# Reading the F57 Patch of TnpV: A Minibinder, One Substitution at a Time

F57 is the one aromatic residue in a stretch of the target that also offers I51, L52 and L56 as greasy surface. Charges sit close by: D48 and E54 are acidic, R36 is basic. A binder here has to cover the grease and answer the charges.

The target is TnpV, a protein from Bacillota. The binder is a 74-residue minibinder that uses two of its helices, helix 1 and helix 4. The structures and binding outcomes here are all computed, the outcomes from predicted interface scores, and nothing has been measured. Whether any of these designs really binds is unknown.

Target sequence: MTQNLTYTRCGDYLIPDIRLSYVSDKPLGKYGRMRRVFLAENNPILLDDMILTETLFPHLWEIDETAHHRVEQIMTELLEKNPAPDKSTQQLAWVQHMSSLKAQAEEIVNAELIFC

Starting binder: SKVKKLIKRYAKVIKKYIKEDELLREALEYYLGGVKVKNDEDLDKVIKSIKDEEEVLEIFKKAFRAWVELKANQ

The two are predicted to dock like this:
């Protein structure tokens, strides 16, 4: 028996999706994808149940949206406590500062929402 | 049994989408070793032909996970 799986996709072709539990036209962001991977690796029973009850994608979409909002909230708090250098005169330092705070915010959000 | 109940639940969802969802049909065909399932009758024959209920359930779980992967990458 062949174990290789090949899938063909129609790039520009759109198929109507009449399932209310699916949001097929709404792309799943990185946090939603991370949540799906985490469930598959760490709680496959819950993953299977959510698939069977058709609640998985609503959950993933809600997690993704909530994670984006939470990152923005944490970034605001972190910048208040750790002001950035002047972007116009210290552009590299500014980029490094913002990237560092973004990573910190994402670590918090991952622990709170994704890896639980 | 709990396994039989789960098989029936998976079958109910499969029957809901099997006629119109090409991705579900492809996922099932793959884990059934090339056996095509196009309608309710095909599915019932497949379930009946596999004597080990745990095997049926595992095939359905794998097919559903593959189905999710296909839709998630759209």

In the starting model, binder residues R9 and Y10 lie against the target's L52, while V68 covers I51, L56 and F57. Binder K16, R65 and E69 form salt bridges with the target's E54, D48 and R36. Each mutant below is compared with the parent, meaning the best design so far.

## Around E54 and R19

What happens if Y17 on helix 1 becomes histidine while E26 on helix 2 becomes tyrosine? The Y17->H + E26->Y mutant is expected to be a weaker binder, so the parent stays. Y17 hydrogen-bonds to the target's E54 and also touches R19; E26 has no steady target contact. The model settles on no reliable placement for the mutant. Losing tyrosine's larger ring may matter, but the two substitutions came together and can't be separated.

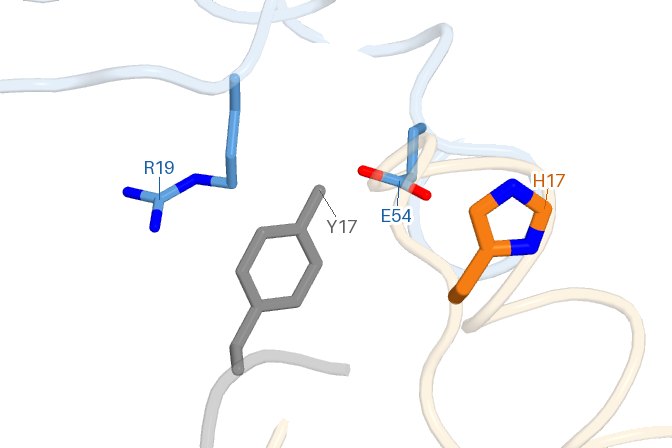
Y17->H, with the old side chain gray, the new one orange and the target's R19 and E54 blue; the mutant is laid onto the parent's pose. These views use one predicted model apiece and draw its polar contacts as dashes; the discussion ignores those that don't recur across predictions.

Can an aromatic ring replace the lysine at position 71, on helix 4? By the model, the K71->Y mutant is less likely to bind, and the parent is kept. K71 lies against the target's Y22 and F57, although its positive charge sits near R19, which is also positive. Tyrosine removes that like charge, yet its own contacts can't be read with confidence. The parent's contacts don't explain the loss.

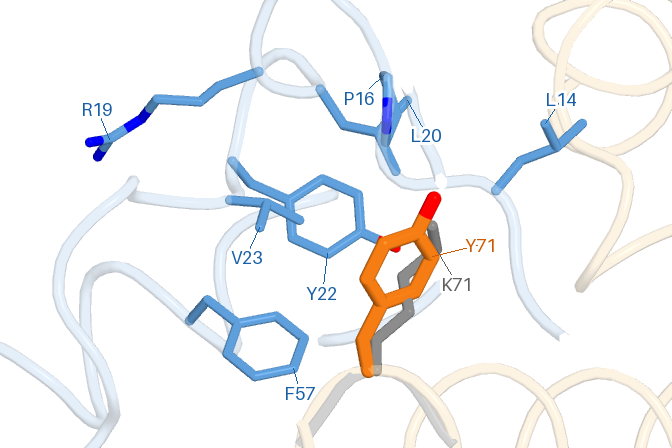
K71->Y beside the target's R19, Y22 and F57.

Does K16 on helix 1 need its charge, or would leucine do? With K16->L, the modelled interaction gets weaker, and the parent stays. K16 makes a salt bridge with the target's E54. Leucine can't, which probably leaves that acid without a partner, though the mutant's own pose is uncertain.

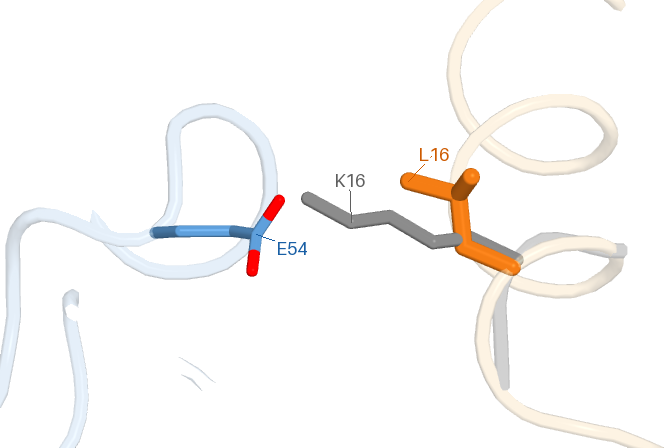
K16->L near the target's E54, with the mutant laid onto the parent's pose.

What if two neighbours on helix 4 turn small or polar, L70->Q + K71->S? This mutant is also predicted to bind less well, so the parent remains. L70 has no steady target contact, while K71 touches Y22 and F57. Serine is too short to offer the reach of lysine, a plausible part of the loss. Still, the pose is unclear and the pair doesn't show which substitution matters.

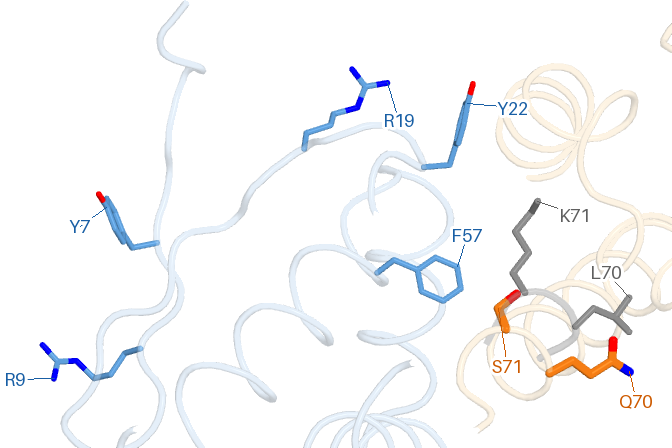
L70->Q and K71->S, with the target's R19, Y22 and F57 among the residues drawn.

## The binder's tail and Y22

Could more grease help where the binder makes no steady contact? I18, on helix 1, becomes leucine, and Q74, in the loop at the chain's end, becomes leucine too. The I18->L + Q74->L mutant is expected to be a much stronger binder, and it becomes the parent. L74 now lies against the target's Y22, a sensible match of greasy side chain and aromatic ring, while L18 still has no steady contact. The pose also shifts: binder Y31 reaches the target's Y13, L70 reaches I15, and E69 touches R36 without its former salt bridge. The gain belongs to the pair, since neither substitution is tried alone.

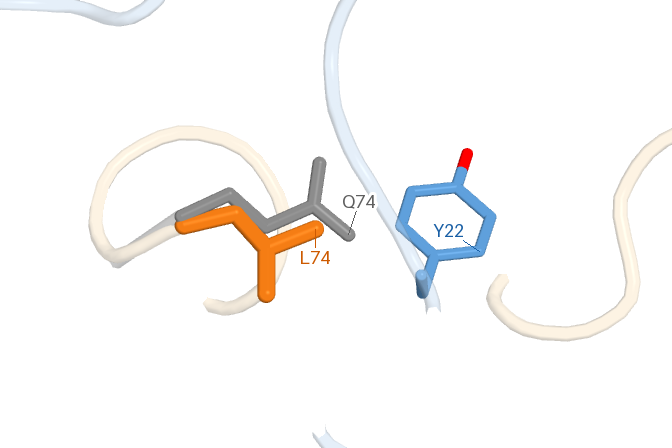
Q74->L beside the target's Y22, with the old binder laid onto the new pose.

## Helix 1 over L52

How much does L6, near the start of helix 1, contribute? The modelled interaction gets much weaker in the L6->A mutant, and the parent is retained. L6 only grazes the target's L52, so lost contact alone hardly accounts for so large a drop. The mutant has no dependable pose to add detail.

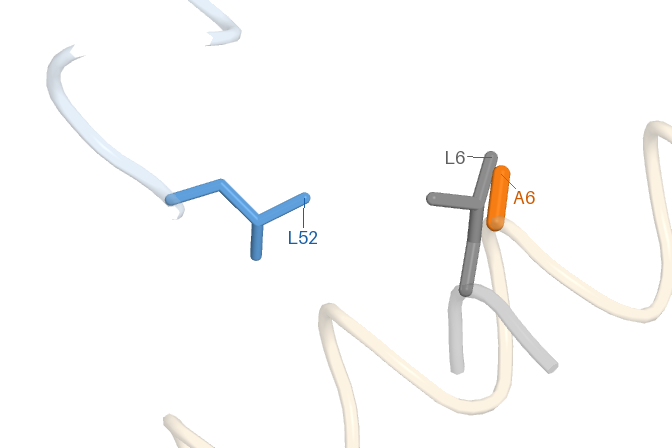
L6->A near the target's L52.

Would a long, charged side chain serve better at that same position? The L6->R mutant is far less likely to bind, by the model, and the parent holds. The target's D48 and D49 are acidic, so an arginine might look attractive, but no trustworthy pose shows it pairing with them. Alanine and arginine both fail to stand in for leucine in the predictions, and the slight L52 contact doesn't say why.

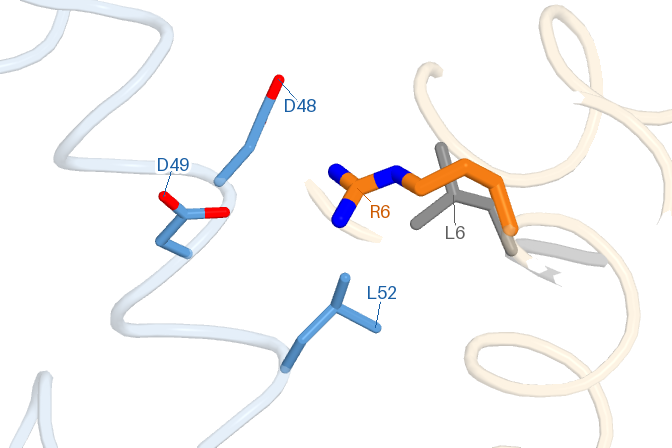
L6->R with the target's D48, D49 and L52.

Do the exact shapes of greasy side chains matter? In L23->I + V68->L, helix 2 and helix 4 each swap one aliphatic residue for another. The mutant is predicted to bind much more weakly, so the parent stays. L23 touches the target's I18 and Y22, and V68 covers I51, L56 and F57. Both replacements remain greasy, so a change of shape or size may be at fault. The pose is unresolved, and the blame can't be assigned to either one.

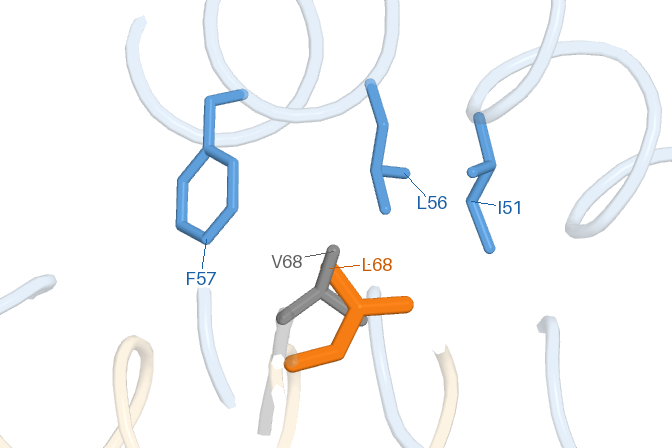
V68->L against the target's I51, L56 and F57.

What if L6->A is joined by Y30->L on helix 2? The L6->A + Y30->L mutant is expected to be a far weaker binder, and the parent is unchanged. Y30 lies against the target's I15, a contact leucine might in principle keep, but the model gives no firm placement. L6->A alone already brings a large predicted loss, so this mutant says little about Y30.

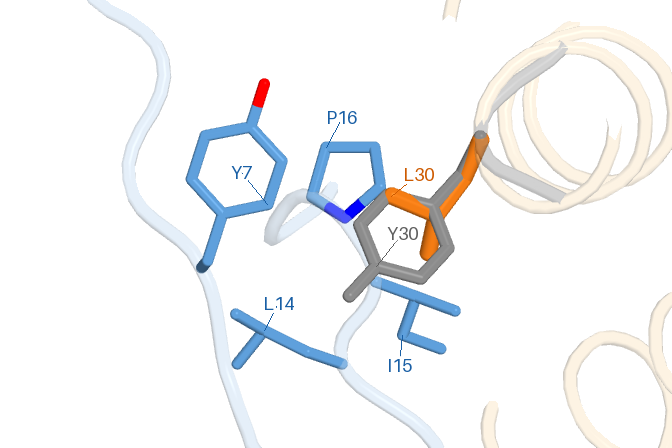
Y30->L with the target's I15 among the residues drawn, the mutant laid onto the parent's pose.

## The end of helix 4, beside F57

Can L70, now touching the target's T8 and I15, give way to lysine? With L70->K, the modelled interaction gets stronger, and this mutant becomes the parent. The contacts don't explain it: K70 has no steady target contact, and the shifted pose also loses Y31's touch on Y13 and L74's on Y22. One possibility is that lysine, being charged, is simply more comfortable than leucine where little of the target covers it.

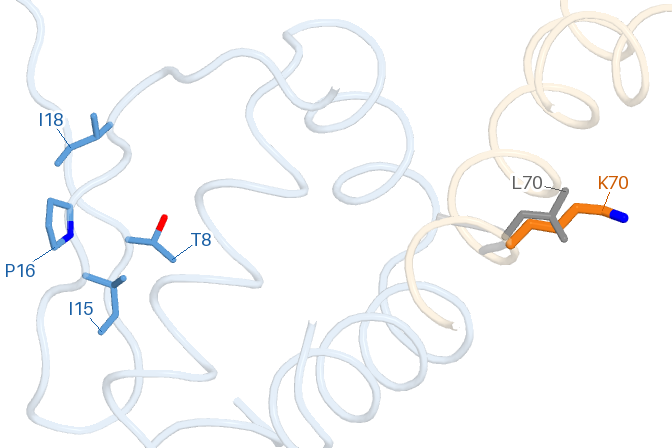
L70->K near the target's T8 and I15.

Is there room for a bigger side chain at A72, two positions along? The A72->V mutant is predicted to be a weaker binder, so the parent stays. A72 touches the target's F57; V72 touches L28 and R36 as well, and binder V68 also gains R36. More contacts, then, don't bring a better prediction. Valine's extra bulk may cost more in fit than it earns.

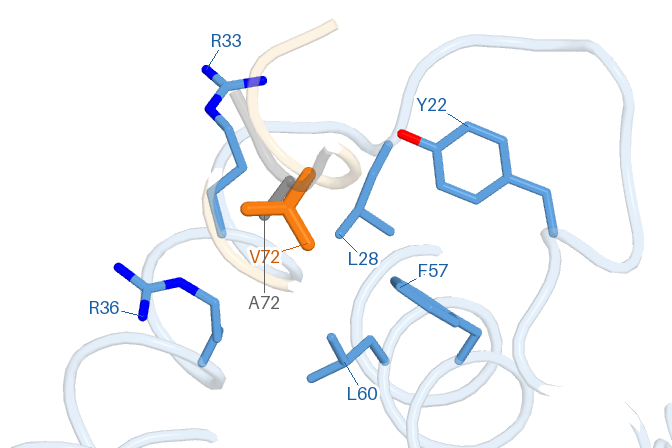
A72->V with the target's L28, R36 and F57 among the residues drawn.

## Charges and rings facing D48, E54 and R36

Does R9 on helix 1 need its charge? With R9->S, predicted binding is essentially unchanged, and the parent is kept. Both arginine and serine lie against the target's L52, a greasy residue that offers a positive charge no partner.

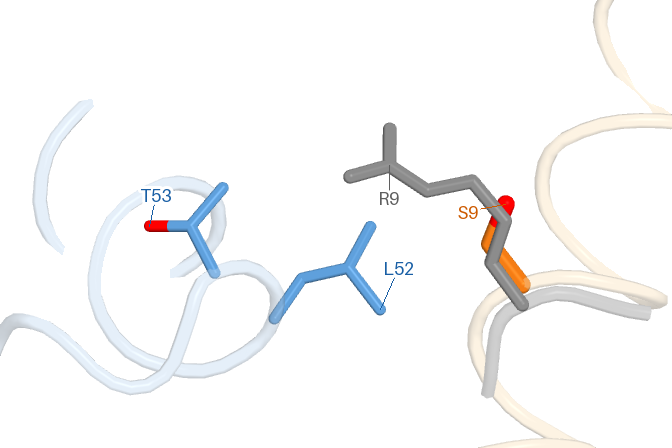
R9->S beside the target's L52 and T53.

What about R9->V together with a larger ring, Y17->W? The model expects this mutant to bind far more weakly, and the parent remains. V9 still touches L52, but W17 leaves the target's E54 for P44, I45 and D48, in a different overall pose. Tryptophan is bulkier than tyrosine, which may disturb the fit, though the pairing leaves the cause open.

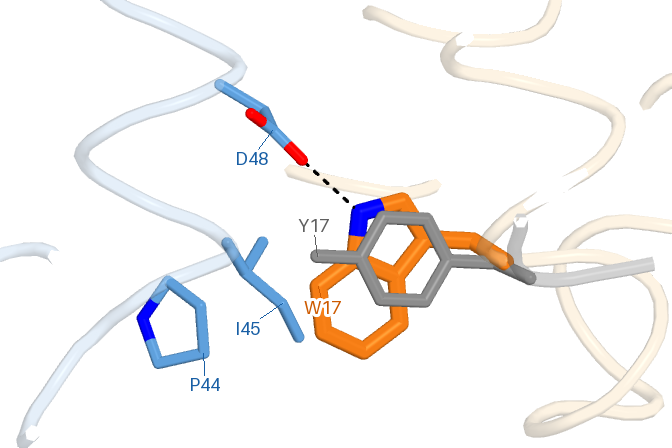
Y17->W near the target's P44, I45 and D48, with the old binder laid onto the new pose.

Can E69 on helix 4 become greasy? The E69->V mutant is much less likely to bind, by the model, so the parent stands. E69 lies against the target's R36. Valine removes the negative charge facing that positive residue, a likely reason for the loss, even though the mutant's pose is uncertain.

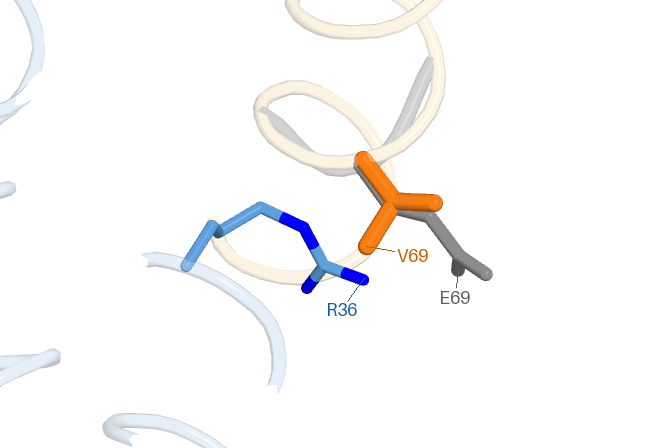
E69->V beside the target's R36, with the mutant laid onto the parent's pose.

Must the residue facing D48 be arginine? Swapping in histidine, R65->H, leaves the modelled interaction about the same, and the parent is kept. R65, on helix 4, forms a salt bridge with the target's D48; H65 makes a hydrogen bond to it instead. A polar partner for the acid seems to be enough.

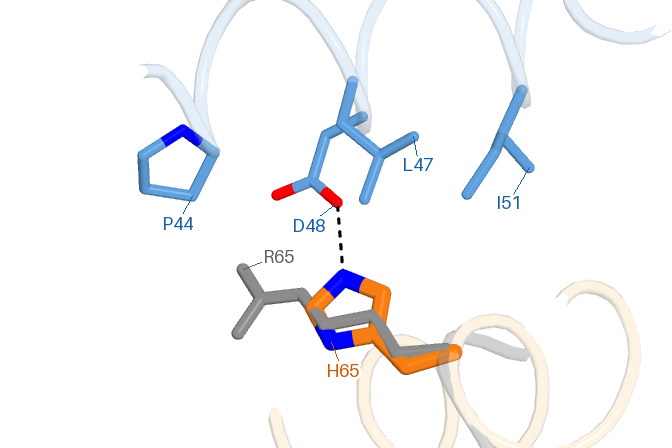
R65->H with the target's D48 among the residues drawn.

Does I51 prefer an aromatic or an aliphatic neighbour at position 64 of helix 4? The F64->L mutant is expected to be a stronger binder, and it becomes the parent. Both side chains lie against the target's I51. With leucine, binder V13 also touches L52, and E69 regains its salt bridge with R36. The smaller side chain may let its surroundings settle more closely.

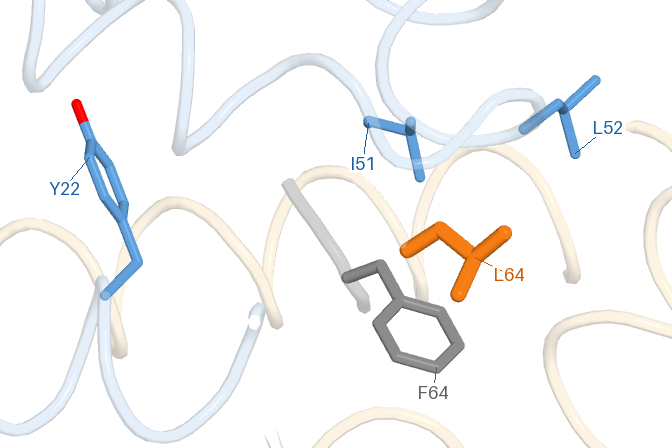
F64->L against the target's I51, with Y22 and L52 also drawn.

What if V13 on helix 1 shrinks while Y17 grows, V13->A + Y17->W? The modelled interaction gets far weaker, and the parent stays. V13 touches the target's L52, and Y17 hydrogen-bonds to E54. Alanine offers less greasy surface and tryptophan more bulk; either could hurt, and without a clear pose the two can't be told apart.

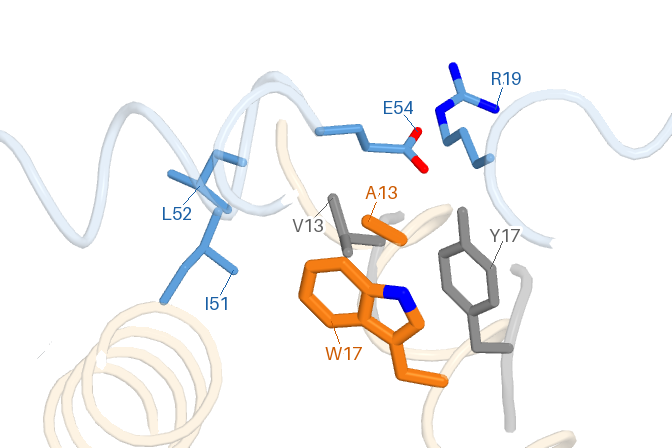
V13->A and Y17->W near the target's L52 and E54, with the mutant laid onto the parent's pose.

## The best design as a whole

The overall best is the F64->L mutant, which carries I18->L, Q74->L, L70->K and F64->L. It is predicted to bind much more strongly than the starting design, and its modelled interface is confident.

Final binder: SKVKKLIKRYAKVIKKYLKEDELLREALEYYLGGVKVKNDEDLDKVIKSIKDEEEVLEIFKKALRAWVEKKANL

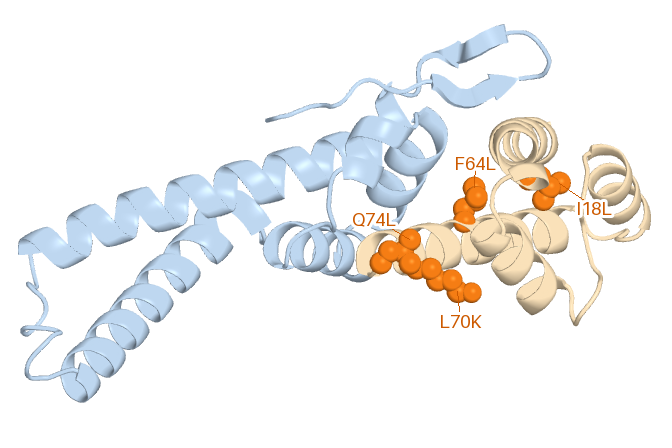
The whole final complex, with the target pale blue, the binder pale orange and the side chains that differ from the start shown as orange spheres.

## What this target wants from a binder

The predictions favor a greasy core flanked by matched charges. On helix 4, V68 covers I51, L56 and F57, and leucine at 64 is preferred to phenylalanine against I51. On helix 1, Y10 and V13 meet L52. Y10 is untested, and V13 is changed only alongside Y17.

Around that core, the predictions favor a positive residue at 16 for E54, a negative one at 69 for R36, and either arginine or histidine at 65 for D48. Tyrosine at 17 looks worth keeping for E54, though its replacements are always tested with a second change. Position 9 tolerates arginine or serine over L52.

At the end of helix 4, the predictions favor lysine at 70 and a small alanine at 72. Lysine at 71 is preferred to tyrosine, and serine there is tested only with a change at 70. Leucine at 6 seems important for reasons the contacts don't reveal, and the benefit of leucines at 18 and 74 can't be divided between them.

What to avoid, by these predictions, is removing a charge that faces E54 or R36, replacing L6, or adding bulk at 72 just to collect more contacts.